# Fitting a minibinder to a PIN domain

The surface this binder covers belongs to a PIN domain-containing protein from Xanthomonadales. It is mostly helical, with a stretch rich in leucines, a histidine-bearing loop and charged side chains around the rim.

The target sequence: MTTMVIDTNVVVAGLLTHHEDSAVARVLDGMLDAAFAYEIPMDLLAEYREVLLRPDLRKLHRLSTEDIDVLLAALVEHAAVLSPARANPPDADHAHPWQWLATRDDLRLVTGDRRLLGARLAAHALGPEDFVAGAAGWSPAG

The starting binder, 64 residues long: MLSEPKTIKELVREIRKALEDEYARMTADLRPGDYLEGDDYMLLREPDGHIALIPAEYAESYKN

Predicted complex (target, then binder):
């Protein structure tokens, strides 16, 4: 069984889309429905919160900080693992925060970051469209 | 929103529904591949006509 890690750009895009049937919307809904196994490193959880609290994003979702914390708690509740902060190699470039994935054969990253996907992290990462289309590890409950 | 307990799924659905009119106004003139960039995010018109919201730190990876 492969455990997913959901990049911040997918979570944020899934919340802030008006296309309920888009891949990013289906990924976020799947997290909230516990449709697939996922892990949240603690530094990634902090990033979700930091990004959602940016002023221009708050103007779009209009959630209070309390509402955001309830949403994040719901994501944590269904996580297969809430894990420690990611431990990148000492010489890791900031532009490659996912290098620790090479040490985790049990994980796959779902990301919209074309730099990661274009660099062919295929063994470790895939786009949300490919994830949803593959249905691997998903419960069909939607 | 705080007046009664809502499921998280209801809250998410309400947020998405509220964005329909806002995004329609903001992106009326965007053609596929065009984007509207701000301080915290970018809105991109994808080839299928959907609007994608991209946090600012990822925006450069979506530009031509």
């Amino acid at each position: 069984m492969t455990t997913m890690v959901i990049d911040t750009n997918v979570v944020v895009a899934g919340l802030l889309t008006h296309h309920e049937d888009s891949a990013v919307a289906r990924v976020l809904d799947g997290m909230l429905d516990a449709a697939f196994a996922y892990e949240i490193p603690m530094d990634l959880l902090a990033e979700y919160r930091e990004v959602l609290l940016r002023p221009d994003l708050r103007k779009l979702h209009r959630l209070s900080t309390e509402d955001i914390d309830v949403l994040l708690a719901a994501l944590v509740e269904h996580a297969a693992v809430l894990s420690p902060a990611r431990a990148n190699p000492p010489d890791a470039d900031h532009a490659h925060p996912w290098q620790w994935l090479a040490t985790r054969d049990d994980l796959r990253l779902v990301t919209g970051d074309r730099r990661l996907l274009g660099a062919r992290l295929a063994a470790h990462a895939l786009g949300p469209e490919d994830f949803v289309a593959g249905a691997a590890g998903w419960s069909p409950a939607g | 929103m705080l007046s009664e307990p809502k499921t998280i799924k209801e809250l998410v659905r309400e947020i998405r529904k509220a964005l329909e009119d806002e995004y329609a106004r903001m992106t009326a003139d965007l053609r596929p591949g065009d984007y509207l960039e701000g301080d915290d995010y970018m809105l991109l018109r994808e080839p299928d006509g959907h609007i994608a919201l991209i946090p600012a730190e990822y925006a450069e990876s979506y530009k031509n």

Every structure and outcome here is a computational prediction, and none comes from an experiment.

At the outset, the binder's first helix lies across the target's Leu15, Leu16, Leu60 and Leu63. Its third strand passes the target's Val12, His19 and Leu57, and its tail reaches Asp113 and Arg114. All substitutions are in the binder, and each mutant is compared with the parent, the best design so far.

## I8R, E20D and Y23R

Is the I8R, E20D, Y23R mutant predicted to bind the target more strongly?

Result: No, it appears to bind far more weakly.

In the parent's helix, Ile8 rests against the target's Leu32, Val70, Leu71 and Ala74. Binder Glu20 grazes target His18, and Tyr23 hydrogen-bonds to the backbone of target Leu16. The mutant cannot be placed reliably. Arginines in largely nonpolar surroundings are plausible culprits, but the substitutions cannot be separated.

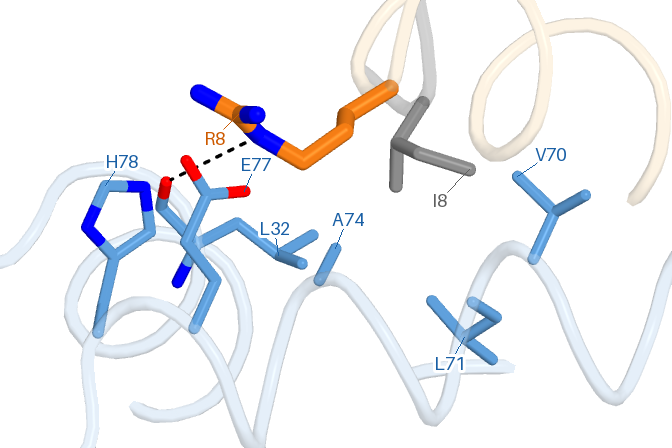
I8R near target Leu32, Val70, Leu71 and Ala74, with the old side chain gray, the new one orange and target residues blue. Only one of the repeated predictions is pictured each time, with dashes for its possible hydrogen bonds; only those that persist from model to model count as bonds in the text.

## R16L and E20D

Can R16L with E20D be regarded as beneficial for engaging the target?

Result: No, the pair is predicted to be highly detrimental.

Binder Arg16 forms salt bridges with the target's Glu20 and Asp29 and hydrogen-bonds to the backbone of Gly14 and Ala25. A leucine side chain can do neither, and no convincing complex emerges. That loss probably outweighs shortening the binder's peripheral Glu20, though neither change is tested alone.

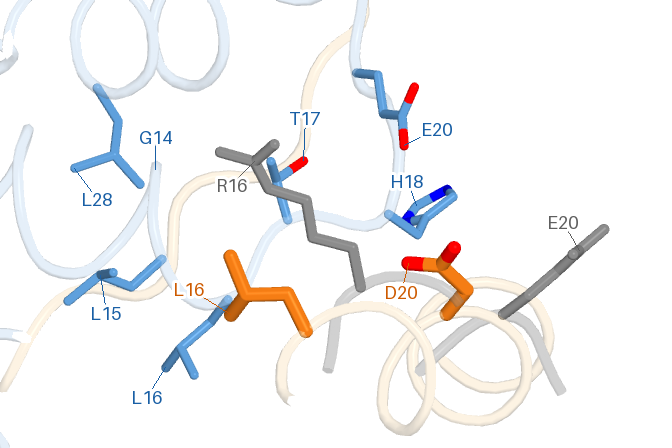
R16L and E20D beside target Gly14, Thr17, His18 and Glu20.

## I51F

Would you estimate that I51F improves, impairs or maintains binding?

Result: It likely impairs binding severely.

Ile51, on the binder's third strand, only brushes the target's Thr17 and His18, yet phenylalanine leaves the binder without a dependable placement. Such light contacts do not explain the result. The ring may disturb the binder's own packing.

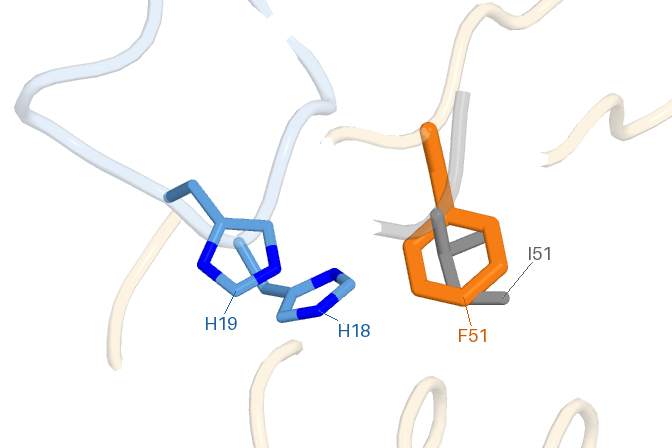
I51F next to target His18 and His19.

## Y23N

After Y23N, is the binder expected to bind more or less avidly?

Result: Much less avidly, it seems.

Besides its backbone hydrogen bond, binder Tyr23 lays its ring against the target's Leu16, His18 and Leu60. With asparagine, the modelled complex becomes uncertain. Asparagine can also hydrogen-bond, but it presumably lacks the reach and nonpolar surface this spot needs.

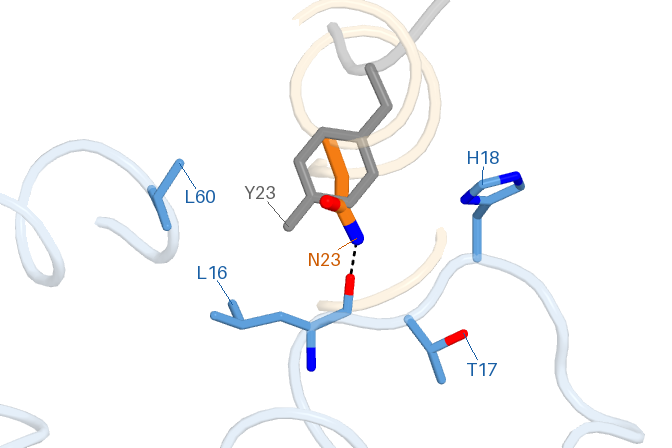
Y23N among target Leu16, Thr17, His18 and Leu60.

## L2R, Y23N and P55S

Is the combination of L2R, Y23N and P55S predicted to bind more strongly?

Result: No, it appears far weaker.

In the parent, Leu2 skims the target's Asp67, while Pro55 sits against its Asn9, Val12 and Val51. Again no trustworthy arrangement is found. Y23N alone already causes a large loss, so we learn only that its companions do not rescue it.

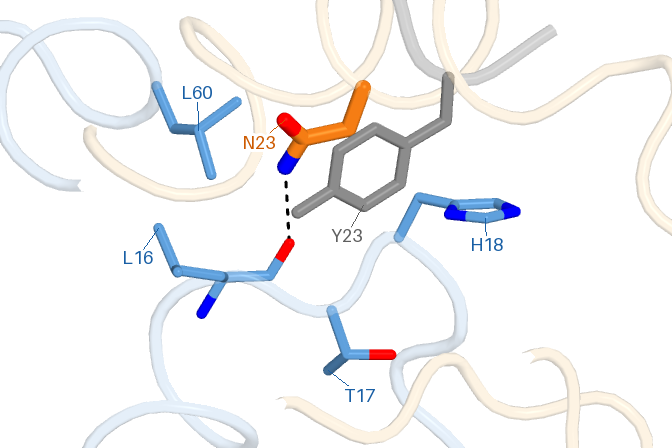
Y23N in this mutant, with target Leu16, His18 and Leu60.

## A18R and P47E

Do A18R and P47E together benefit engagement of the target?

Result: Yes, they are predicted to be beneficial, and this mutant becomes the parent.

Binder Ala18 has no lasting contact, whereas Arg18 reaches from the helix to hydrogen-bond with the backbone of the target's Leu60 and His61. It also lies against target Arg62, a like charge, but binder Glu22 gains a salt bridge there that may ease the repulsion. Binder Ile8 meanwhile lets go of target Leu32, Val70 and Ala74. Loop position 47 makes no steady contact before or after, so A18R is the likelier contributor, although it is not isolated.

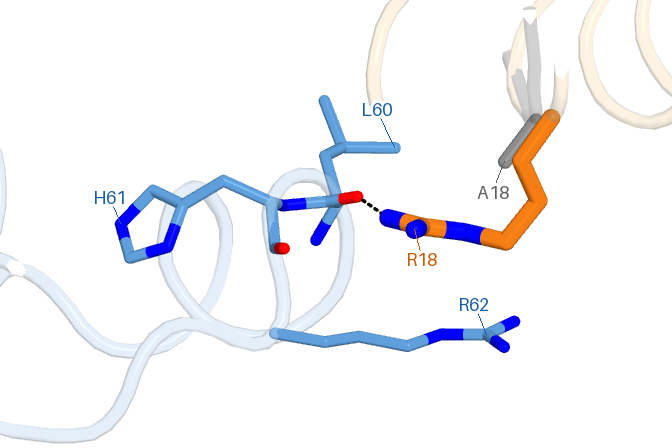
A18R alongside target Leu60, His61 and Arg62.

## E20K, P55L and A59K

Do you expect E20K, P55L and A59K to improve, impair or maintain binding?

Result: They likely improve it, and all three are carried forward.

Binder Lys20 settles against the target's His18, which glutamate hardly reaches. Leu55 keeps proline's contacts with target Asn9 and Val12 and adds Val51, where this parent's proline falls short. Loop position 59 has no steady partner either way. Backbone hydrogen bonds also appear from binder Asp39 to target Asp56 and from binder Ser61 to target Arg114. Fuller packing may explain the gain, but the credit belongs to the group.

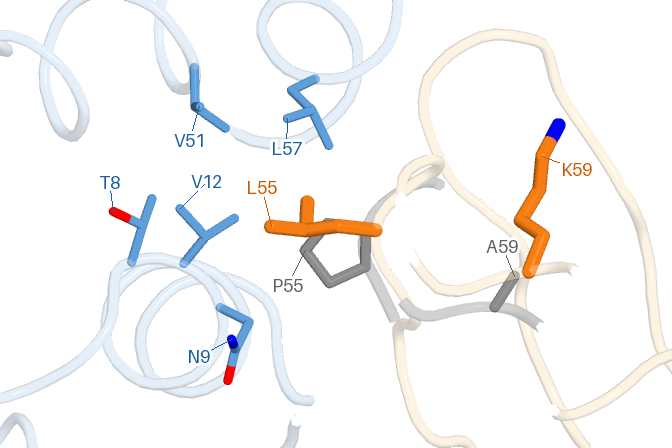
P55L and A59K, with target Asn9, Val12, Val51 and Leu57.

## I51F and L55K

After I51F and L55K, should the binder hold on more or less avidly?

Result: Far less avidly, according to the prediction.

The parent's Ile51 now touches target His18 and makes a backbone hydrogen bond to it. L55K brings a charge to the target's Val12 and Val51, which probably suit leucine better. The mutant has no credible docked position, but I51F was damaging alone earlier, so lysine's share is unknown.

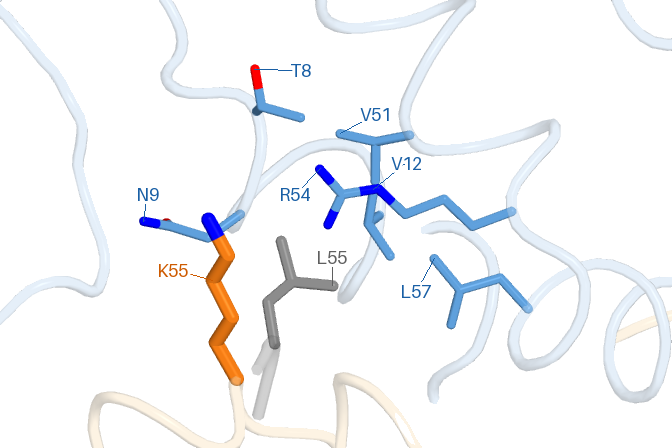
L55K near target Asn9, Val12, Val51 and Arg54.

## H50E

Is the H50E mutant predicted to bind more strongly?

Result: No, it appears to bind more weakly.

Binder His50, on the third strand, leans on the target's His19. Glutamate keeps that contact and adds a hydrogen bond. However, the backbone bonds from binder Ile51 to target His18 and from binder Ser61 to target Arg114 disappear. The new bond may come at the cost of how the strand and tail are seated.

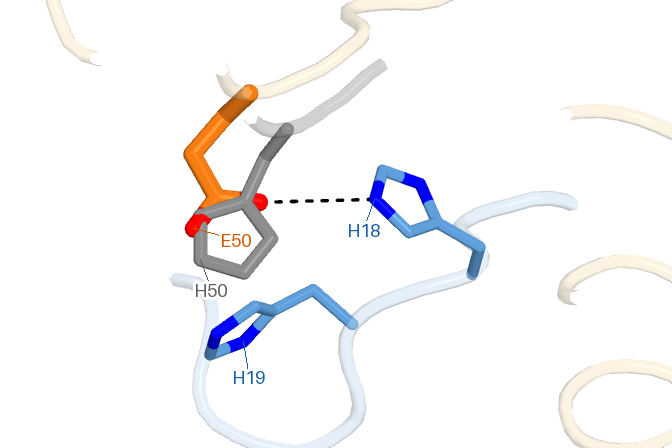
H50E facing target His18 and His19.

## R18W, E22R and Y23T

Can R18W, E22R and Y23T be considered beneficial as a set?

Result: No, they are predicted to be strongly detrimental.

Binder Trp18 still touches the target's Arg62 but lacks arginine's bonds to the Leu60 and His61 backbone. E22R turns a salt bridge with target Arg62 into a meeting of like charges. Thr23 loses tyrosine's bond to target Leu16 and scarcely reaches His18 or Leu60. Each removes a polar interaction, so any could contribute.

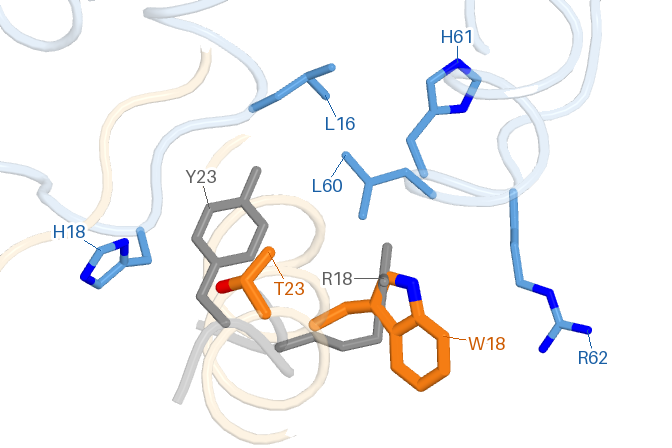
R18W and Y23T with target Leu16, His18, Leu60, His61 and Arg62.

## V12I and Y62R

Would V12I with Y62R improve, impair or maintain predicted binding?

Result: The pair likely maintains it, and the parent stays.

In the binder's helix, Ile12 meets target Leu15 just as valine does. In its tail, arginine preserves tyrosine's contact with target Arg114 despite their shared charge, although binder Asp39 and Ser61 lose their backbone bonds. Both positions seem to have some latitude, unless opposing effects cancel.

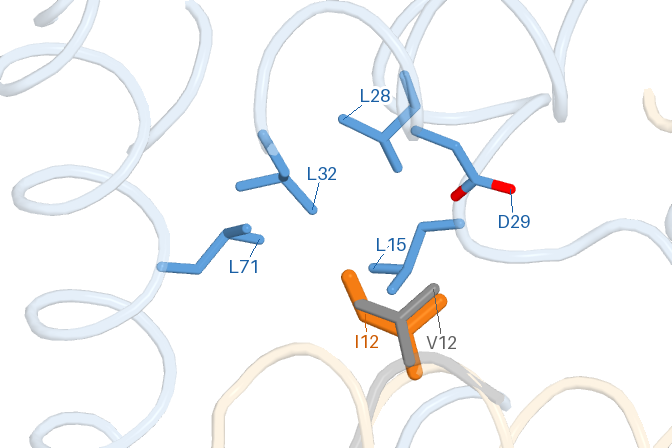
V12I beside target Leu15, Leu28, Leu32 and Leu71.

## R16K, L53P and Y62V

With R16K, L53P and Y62V, is modelled binding more or less avid?

Result: Much less avid, it seems.

Binder Lys16 bonds to the backbone of target Gly14 and Thr17 but loses the salt bridges to Glu20 and Asp29, so charge alone does not reproduce arginine's contacts. Pro53 still touches target Leu16 and adds Thr17, though proline generally fits strands poorly. Val62 hardly reaches target Arg114. The blame cannot be divided.

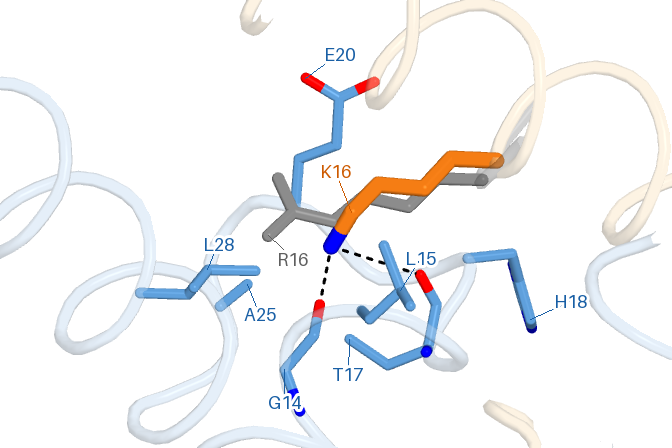
R16K near target Gly14, Leu15, Thr17 and Glu20.

## L53F

Is the L53F mutant predicted to bind more strongly?

Result: Yes, it appears to, and it becomes the parent.

On the binder's third strand, Leu53 touches only target Leu16. Phenylalanine spreads across the target's Val12, Ala13, Leu16, Leu57 and Leu60, apparently filling a hydrophobic hollow that leucine leaves partly empty. The gain comes even though binder Asp39 and Asp40 lose hydrogen bonds to target Asp56.

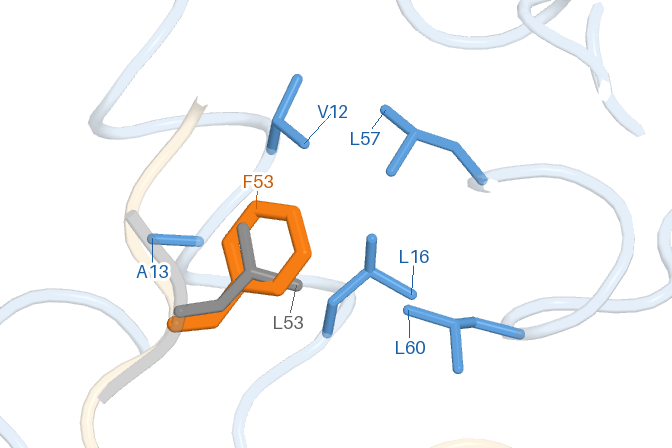
L53F amid target Val12, Ala13, Leu16, Leu57 and Leu60.

## L19N and Y23W

Are L19N and Y23W beneficial for engaging the target?

Result: No, they are predicted to be very detrimental.

Binder Leu19 covers the target's Leu16 and Leu60, and asparagine trades that cover for a bond to the Leu16 backbone. Trp23 touches target Leu16, Thr17 and His18 but lacks tyrosine's hydrogen bond. Binder Arg16 also loses its bridge to target Glu20. Poorer nonpolar cover and a shifted helix are both possible causes.

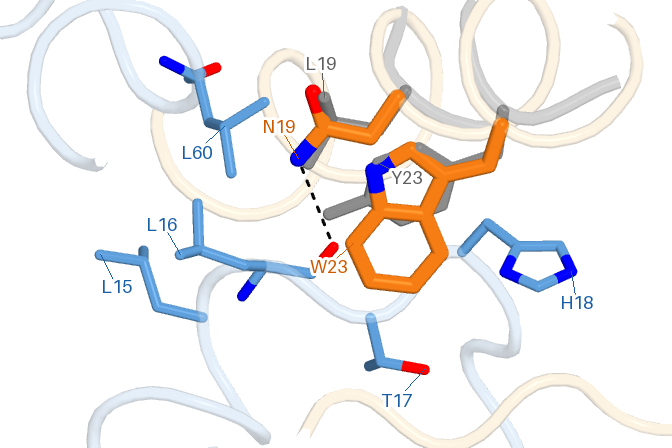
Y23W and L19N near target Leu16, Thr17, His18 and Leu60.

## T7R

Would you expect T7R to improve, impair or maintain binding?

Result: It likely maintains binding, and the parent is kept.

Neither threonine nor arginine holds a steady target contact from this binder loop. Neighbouring Ile8 regains the target's Leu32 and Val70 without evident benefit, suggesting that those contacts count for little.

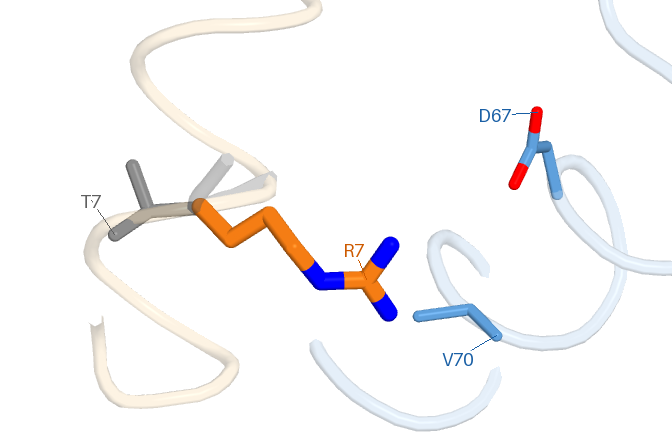
T7R with target Asp67 and Val70.

## L11I

After L11I, is the binder expected to bind more or less avidly?

Result: Apparently neither; binding looks unchanged, and the parent stays.

Leu11, in the binder's helix, rests on the target's Leu63 and Asp67, while isoleucine merely grazes Leu63. Close packing here seems dispensable.

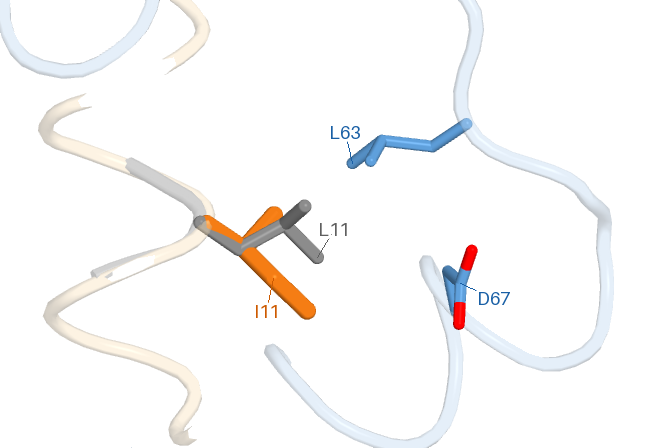
L11I beside target Leu63 and Asp67.

## The design that emerges

The best design is the L53F mutant, which also carries A18R, E20K, P47E, P55L and A59K. It is predicted to bind far better than the start, with a confidently modelled interface.

Its sequence: MLSEPKTIKELVREIRKRLKDEYARMTADLRPGDYLEGDDYMLLREEDGHIAFILAEYKESYKN

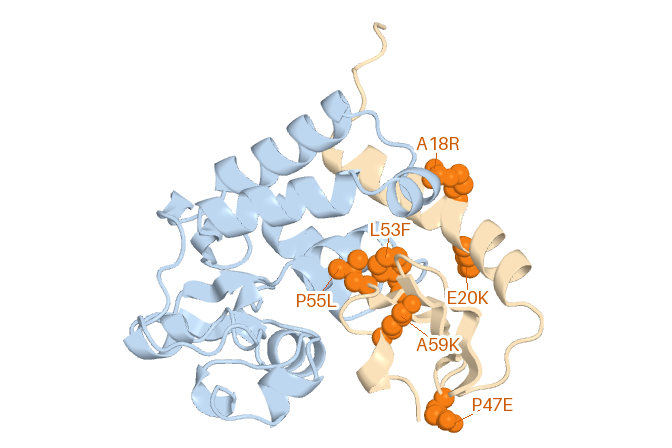
The final complex, with the target pale blue, the binder pale orange and side chains that differ from the start as orange spheres.

## What this target wants

The predictions favor nonpolar cover for the target's Val12, Leu16, Leu57 and Leu60. The clearest evidence is for phenylalanine at binder position 53, with leucines at 19 and 55 supported only by combined substitutions. Tyrosine at 23 supplies both a ring and a bond to the target's backbone, and every mutant replacing it fares far worse.

Around that core, they favor binder Arg16 for the target's Glu20 and Asp29, binder Arg18 for the backbone of target Leu60 and His61, and binder Glu22 for target Arg62, though none is tested alone. Binder positions 7, 11, 12 and 62 appear more forgiving.

They argue against asparagine at binder position 23, phenylalanine at 51 and glutamate at 50, and more tentatively against positive charge facing the target's nonpolar patches. An added hydrogen bond looks worthwhile only when the surrounding fit survives.